Scientist: The target is the DUF2007 domain-containing protein from Marinitoga: MWKILKSHINDFEAQMIKQLLESNGINVLLKAPKEIGIGSEFFGNGTIMNLYVNEEDYNVAKQILENREAE

The starting minibinder is: SEDEVELPAVGESPGEKDARYRRAFRRILRRITRAAREEGASEEELEEIAREAIHRRGVGDYQPWMMRYLRLFIRLLRAQQ

Computed backbone of the complex, before any changes:
């Protein structure tokens, strides 16, 4: 079951997080929010994504991202 | 391969240009990941690899944006070690 890990993030940030998690063996799904429409295809700040992980990976994925914040 | 440089198609639209740069960004992320995890690169070496990769792929106006995210990515990779 897919669980949202990050919502309404920039496409660059989404690609960065996706690579980080996948390099740790965590499967990632990126989808543009339904309400974004045409804007979701543009590169840069106007491109908004939601990032999902499987429920079983949620806590590990969250820990990986929060290690930066503990710095 | 992750070292491939993608050239623009004749008559490339702005949307196609953005997609090509997005693909280039993903290739750079994979190159940095390999350097960190398989080649033992230091943080300073990873930044240099990122700068070289951005320059090699000719990403133009996106260089400052990409470099900001690549620096953050490098720090996140380091935080896992």
């Amino acid at each position: 079951m897919w669980k949202i890990l990050k919502s309404h993030i920039n496409d660059f940030e989404a690609q960065m997080i996706k690579q980080l998690l996948e390099s740790n063996g965590i499967n990632v799904l990126l989808k543009a929010p339904k309400e974004i429409g045409i804007g979701s295809e543009f590169f840069g700040n106007g491109t908004i994504m939601n990032l999902y992980v499987n429920e079983e990976d949620y806590n590990v994925a969250k820990q990986i991202l929060e290690n930066r914040e503990a710095e | 391969s992750e070292d491939e440089v993608e050239l623009p198609a004749v008559g490339e639209s702005p949307g196609e240009k953005d997609a090509r740069y997005r693909r280039a960004f993903r290739r750079i992320l994979r190159r940095i990941t390999r350097a960190a995890r398989e080649e033992g690169a230091s943080e300073e070496e990873l930044e240099e690899i990122a700068r070289e990769a951005i320059h090699r792929r000719g990403v133009g106006d996106y260089q400052p944006w990409m470099m900001r995210y690549l620096r953050l990515f490098i720090r996140l990779l380091r935080a896992q070690q």

All structures and outcomes here are computed predictions, with no experiment to confirm them.

The first trial is Y62D+L76E, in binder helix 3, where Y62 rests on target F43 and L76 on target L20 and R68. What happens?

Colleague: Predicted binding is reduced, so the starting design remains our template, the best so far. The variant has no reliable placement. Putting acids against nonpolar side chains is probably costly, though either change could be responsible.

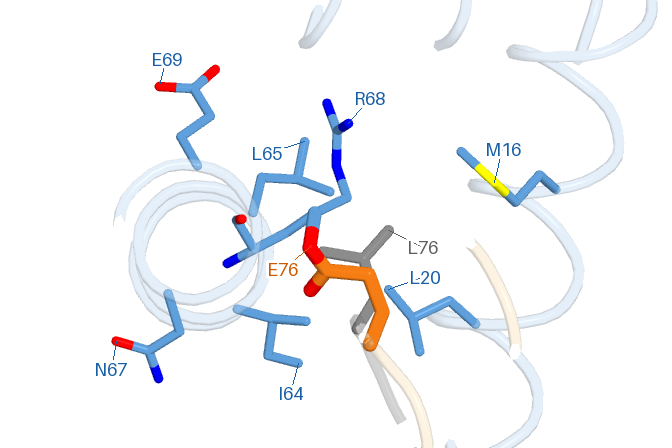
L76E is shown near target L20 and R68, with the old side chain gray, the new one orange and target residues blue. In every panel, a dashed line is a polar contact in that particular model; the discussion ignores those that don't recur across predictions.

Scientist: What about W65S, in the same helix? The tryptophan only grazes target N45.

Colleague: It is expected to hurt badly, and the binding pose becomes uncertain. That faint contact doesn't explain so large a loss.

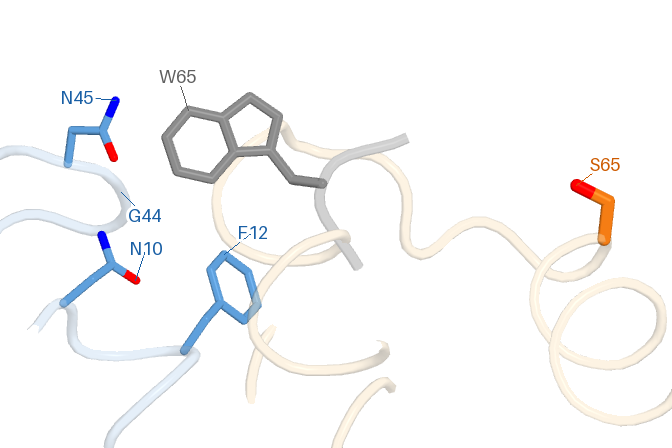
W65S is overlaid on the template's pose near target F12 and N45.

Scientist: In helix 1, F25 lies against target F12 and Q15. How does F25Y fare?

Colleague: It is predicted to bind far more weakly, with no dependable pose. Tyrosine adds only a hydroxyl, so the site may lack room or a partner for a polar group.

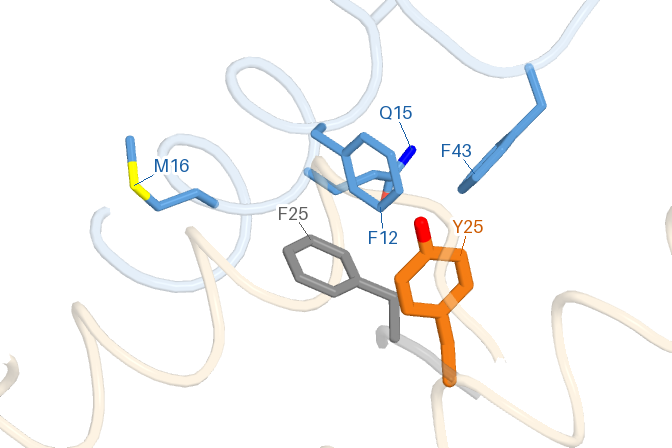
F25Y is overlaid on the template's pose beside target F12, Q15 and M16.

Scientist: And R26Y+W65N? R26, in helix 1, contacts target Q15, while W65 brushes target N45.

Colleague: Predicted binding is greatly reduced. No clear pose emerges, and the effects can't be separated, though position 65 again receives a short polar residue.

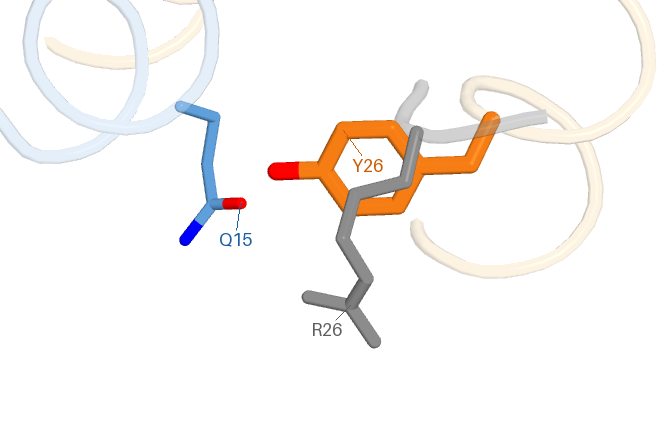
R26Y is overlaid on the template's pose next to target Q15.

Scientist: What does W65K do in place of that light touch on target N45?

Colleague: It is predicted to be beneficial and joins the template. K65 lies against target F12, while binder Y21 gains contact with target F43 and binder R22 with target Q15. Lysine's long hydrocarbon stem probably reaches the ring while its charge stays in water, which serine and asparagine are too short to imitate.

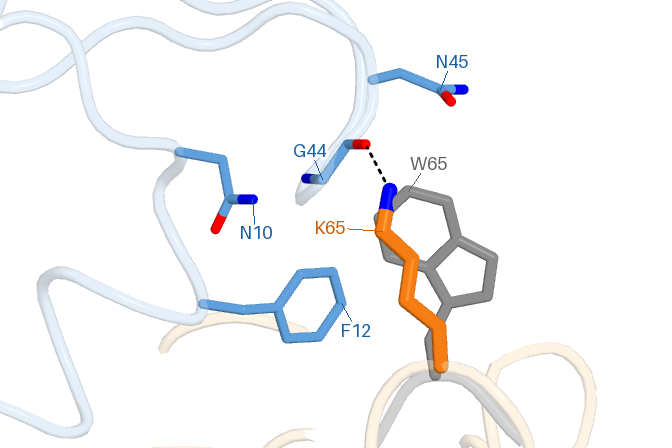
W65K is shown with target F12 and N45.

Scientist: Q80, in helix 3, hydrogen-bonds to target N24. What follows from Q80A?

Colleague: That is expected to hurt, so Q80 stays. Alanine only skims target N24 and I64, and the missing hydrogen bond is the likely cost.

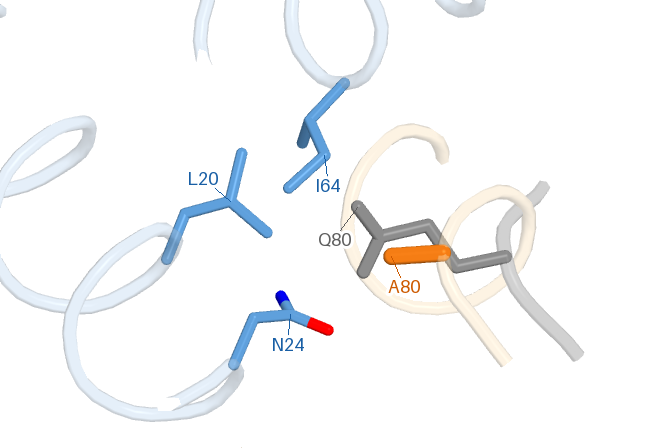
Q80A is shown with target L20, N24 and I64.

Scientist: How about R26I, where the arginine leans on target Q15?

Colleague: Predicted binding is improved, and the template takes it on. I26 also meets target Q15, so the contacts offer no clear explanation. A compact, less flexible side chain may simply be easier to settle there.

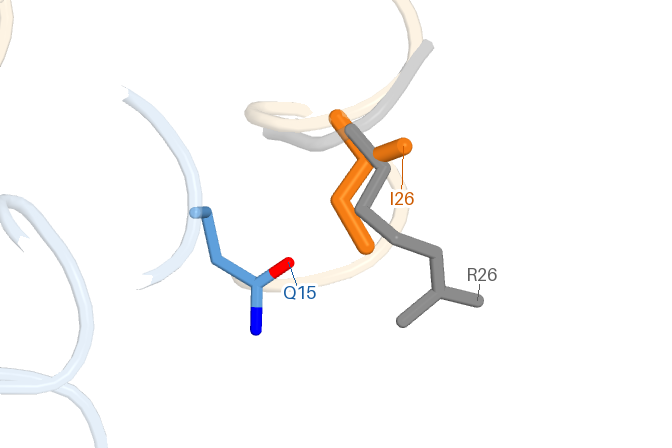
R26I is shown beside target Q15.

Scientist: F25L replaces the ring that touches target F12 and Q15. What is the result?

Colleague: The variant is predicted to bind much more weakly. Leucine keeps both partners, but binder Y62 loses a contact with target F12. Together with F25Y, this suggests a site fitted to a plain aromatic ring.

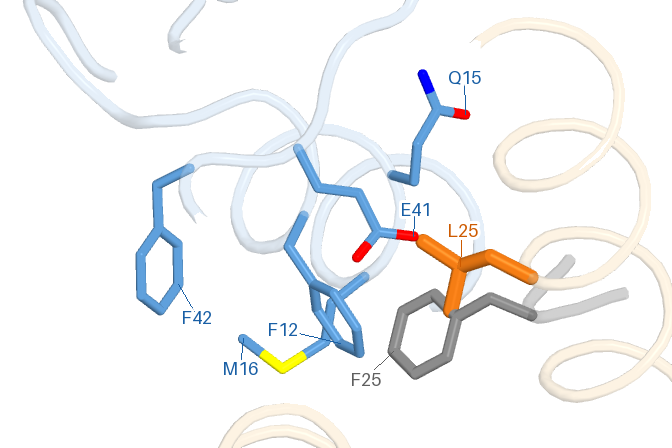
F25L is shown with target F12, Q15 and M16.

Scientist: Y21, in helix 1, sits against target F43. Does Y21A matter?

Colleague: It is predicted to be neutral, and the template stays as it is. Alanine still reaches target F43, although binder Y62 leaves target F12. The ring at 21 seems dispensable, and that Y62 contact alone probably doesn't explain F25L.

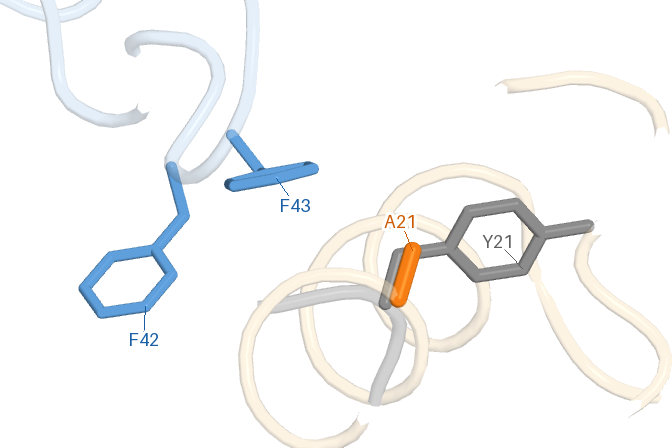
Y21A is shown with target F42 and F43.

Scientist: And P14Q, in the same helix? The proline has no consistent target contact.

Colleague: Predicted binding is essentially unchanged, so P14 remains. Glutamine meets target S40, but this contact apparently adds little.

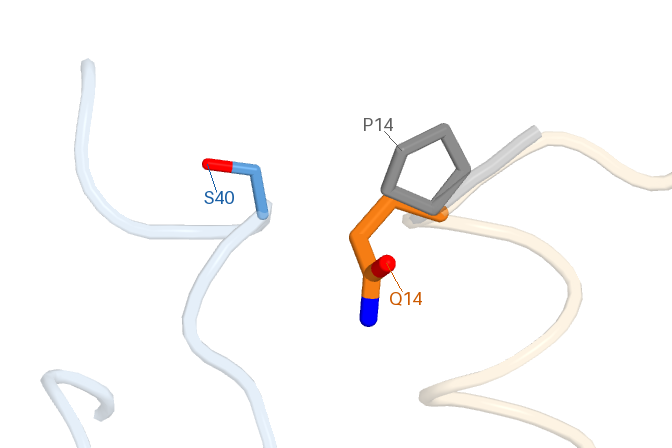
P14Q is shown beside target S40.

Scientist: What about D18R+Y21A? These helix 1 residues touch target F42 and F43, respectively.

Colleague: The pair is expected to help, and both enter the template. R18 forms a salt bridge with target D11 and rests on target F12, which A21 just brushes. Binder R22 gains target F12 and binder F25 gains target M16, while binder Y69 loses its hydrogen bond to target N10. Since Y21A alone is neutral, the new charge pairing likely drives the gain, though alanine may make room for it.

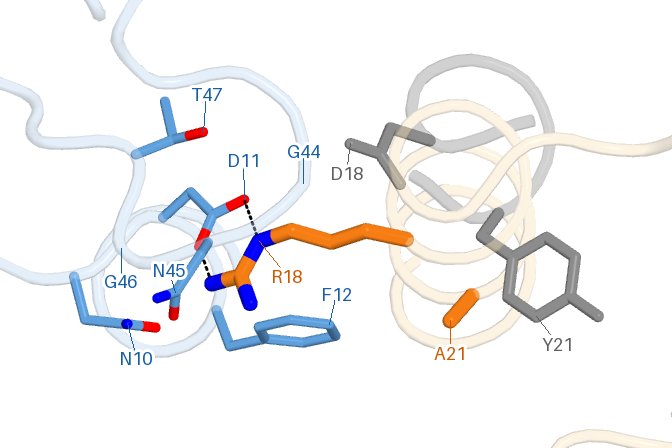
D18R+Y21A is shown with target N10, D11 and F12.

Scientist: R78, in helix 3, makes no lasting contact with the target. What does R78L do?

Colleague: It is predicted to be neutral and isn't kept. Binder A21 and M66 settle against target F12, and binder L77 against target L20. Leucine itself finds no steady partner, which may be why so little changes.

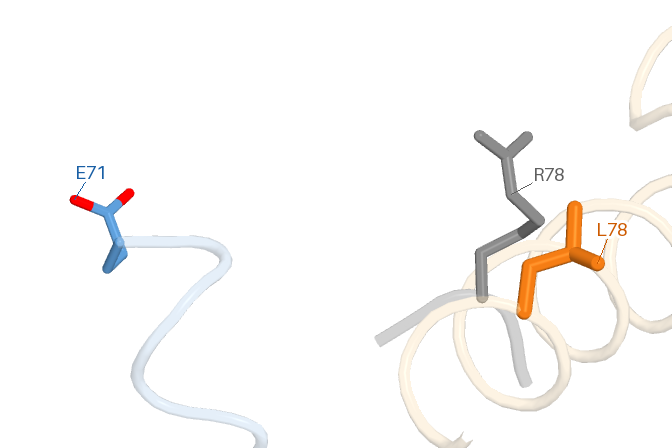
R78L is shown with target E71.

Scientist: Next is L29F+R37L, in helix 1. L29 contacts target Q15, M16 and Q19, while R37 lies against target S23 and hydrogen-bonds to its side chain and backbone. How does it go?

Colleague: Predicted binding is sharply reduced, and the binder can't be placed reliably. Phenylalanine may crowd the site, and leucine's side chain cannot hydrogen-bond, but neither effect is isolated.

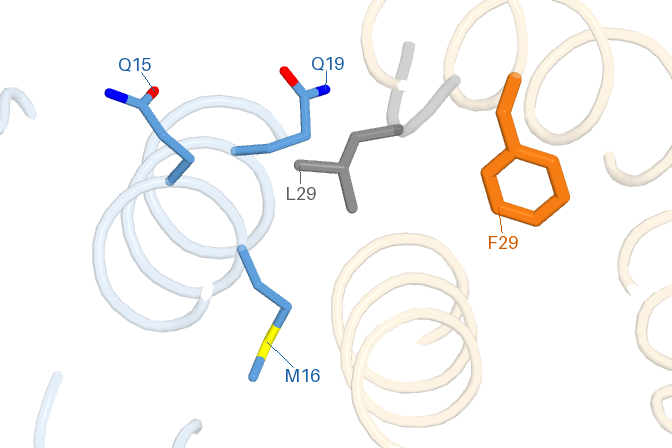
L29F is overlaid on the template's pose near target Q15, M16 and Q19.

Scientist: L72, in helix 3, touches target M16. What happens with L72F?

Colleague: It is predicted to be strongly deleterious. F72 reaches target M16 and R68, binder M66 meets target F12, and binder Y69 regains its bond to target N10. However, binder R18 loses its salt bridge to target D11, and both it and binder R22 lose target F12. The larger ring may shift the binder enough to disrupt these distant contacts.

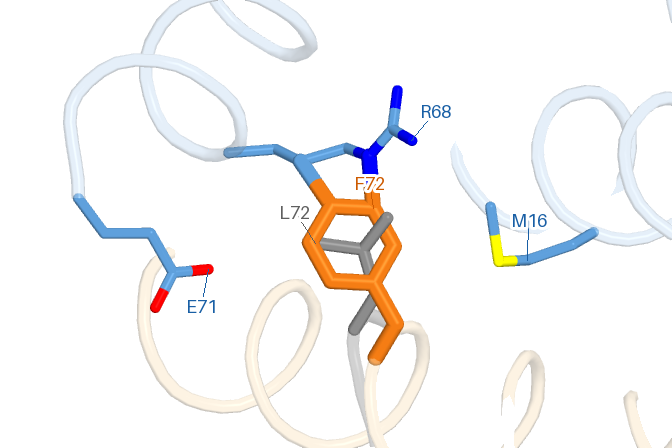
L72F is shown with target M16, R68 and E71.

Scientist: And Y62F, with the tyrosine now resting on target F12?

Colleague: Predicted binding is about the same, so Y62 stays. Phenylalanine keeps target F12, which binder M66 gains and binder R22 loses. The hydroxyl appears unnecessary.

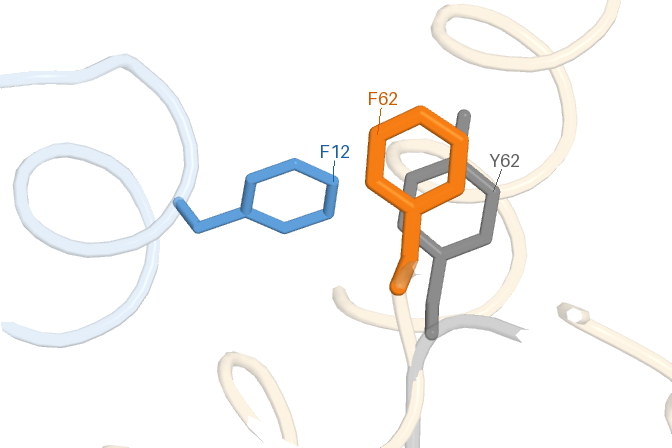
Y62F is shown beside target F12.

Scientist: What of F25Y+F73M? F25 contacts target F12, Q15 and M16, and F73, in helix 3, covers target M16, Q19 and L20.

Colleague: This is expected to hurt severely, and no trustworthy pose results. F25Y alone does similar damage on the starting design, so it may account for the loss, leaving methionine's effect unknown.

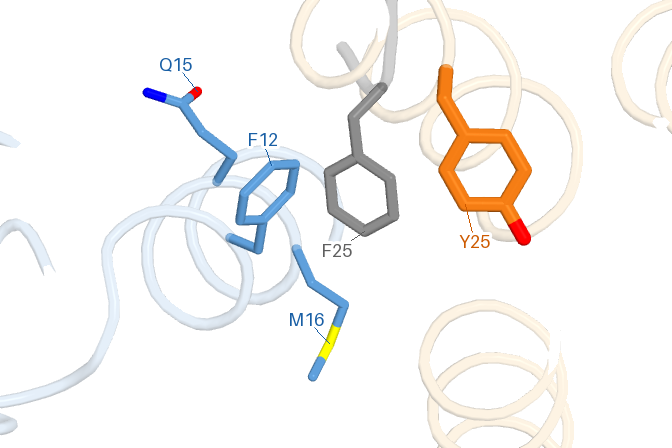
F25Y is overlaid on the template's pose among target F12, Q15 and M16.

Scientist: In helix 1, I26 sits on target Q15 and R30 grazes target Q19. How does I26H+R30N compare?

Colleague: It is predicted to bind far more weakly. H26 only skims target Q15 and Q19. N30 hydrogen-bonds to target Q19, but binder T33 loses its own bond there, and binder F25 loses target M16. Binder A21 and M66 gain target F12, and binder R22's backbone bonds to target Q15. The losses probably outweigh these additions, though neither change can be singled out.

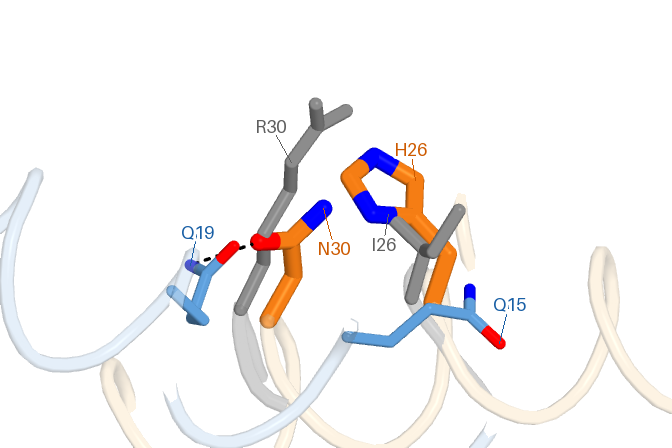
I26H+R30N is shown with target Q15 and Q19.

Scientist: Which design ranks highest overall?

Colleague: The one carrying D18R+Y21A+R26I+W65K, which is predicted to bind far more tightly than the start, with a confidently modelled interface: SEDEVELPAVGESPGEKRARARRAFIRILRRITRAAREEGASEEELEEIAREAIHRRGVGDYQPKMMRYLRLFIRLLRAQQ

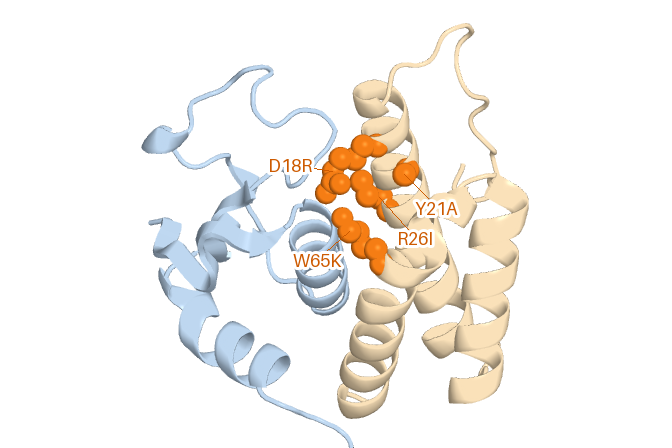
The final complex shows the target in pale blue and the binder in pale orange, with side chains that differ from the start as orange spheres.

Scientist: So what does this target want from a binder?

Colleague: The predictions favor two helices covering the target's helical surface around F12, Q15, M16, Q19 and L20. Binder F25, I26, L29, L72, F73 and L76 supply the nonpolar center, with a plain phenyl ring preferred at 25, isoleucine over arginine at 26, and leucine over phenylalanine at 72. Aromatic residues at binder 62 and 69 and a long side chain at 65 help surround target F12.

Polar contacts flank that center. Binder R18 and R22 pair with target D11, while binder T33, R37 and Q80 hydrogen-bond to target Q19, S23 and N24, respectively. Binder positions 14, 21 and 78 tolerate the changes tried.

The predictions disfavor tyrosine or leucine at 25, serine at 65, a ring at 72 and alanine at 80. Acids at 62 and 76, and the pairs R26Y+W65N, L29F+R37L and I26H+R30N, also look unfavorable, though that evidence comes only from combined changes.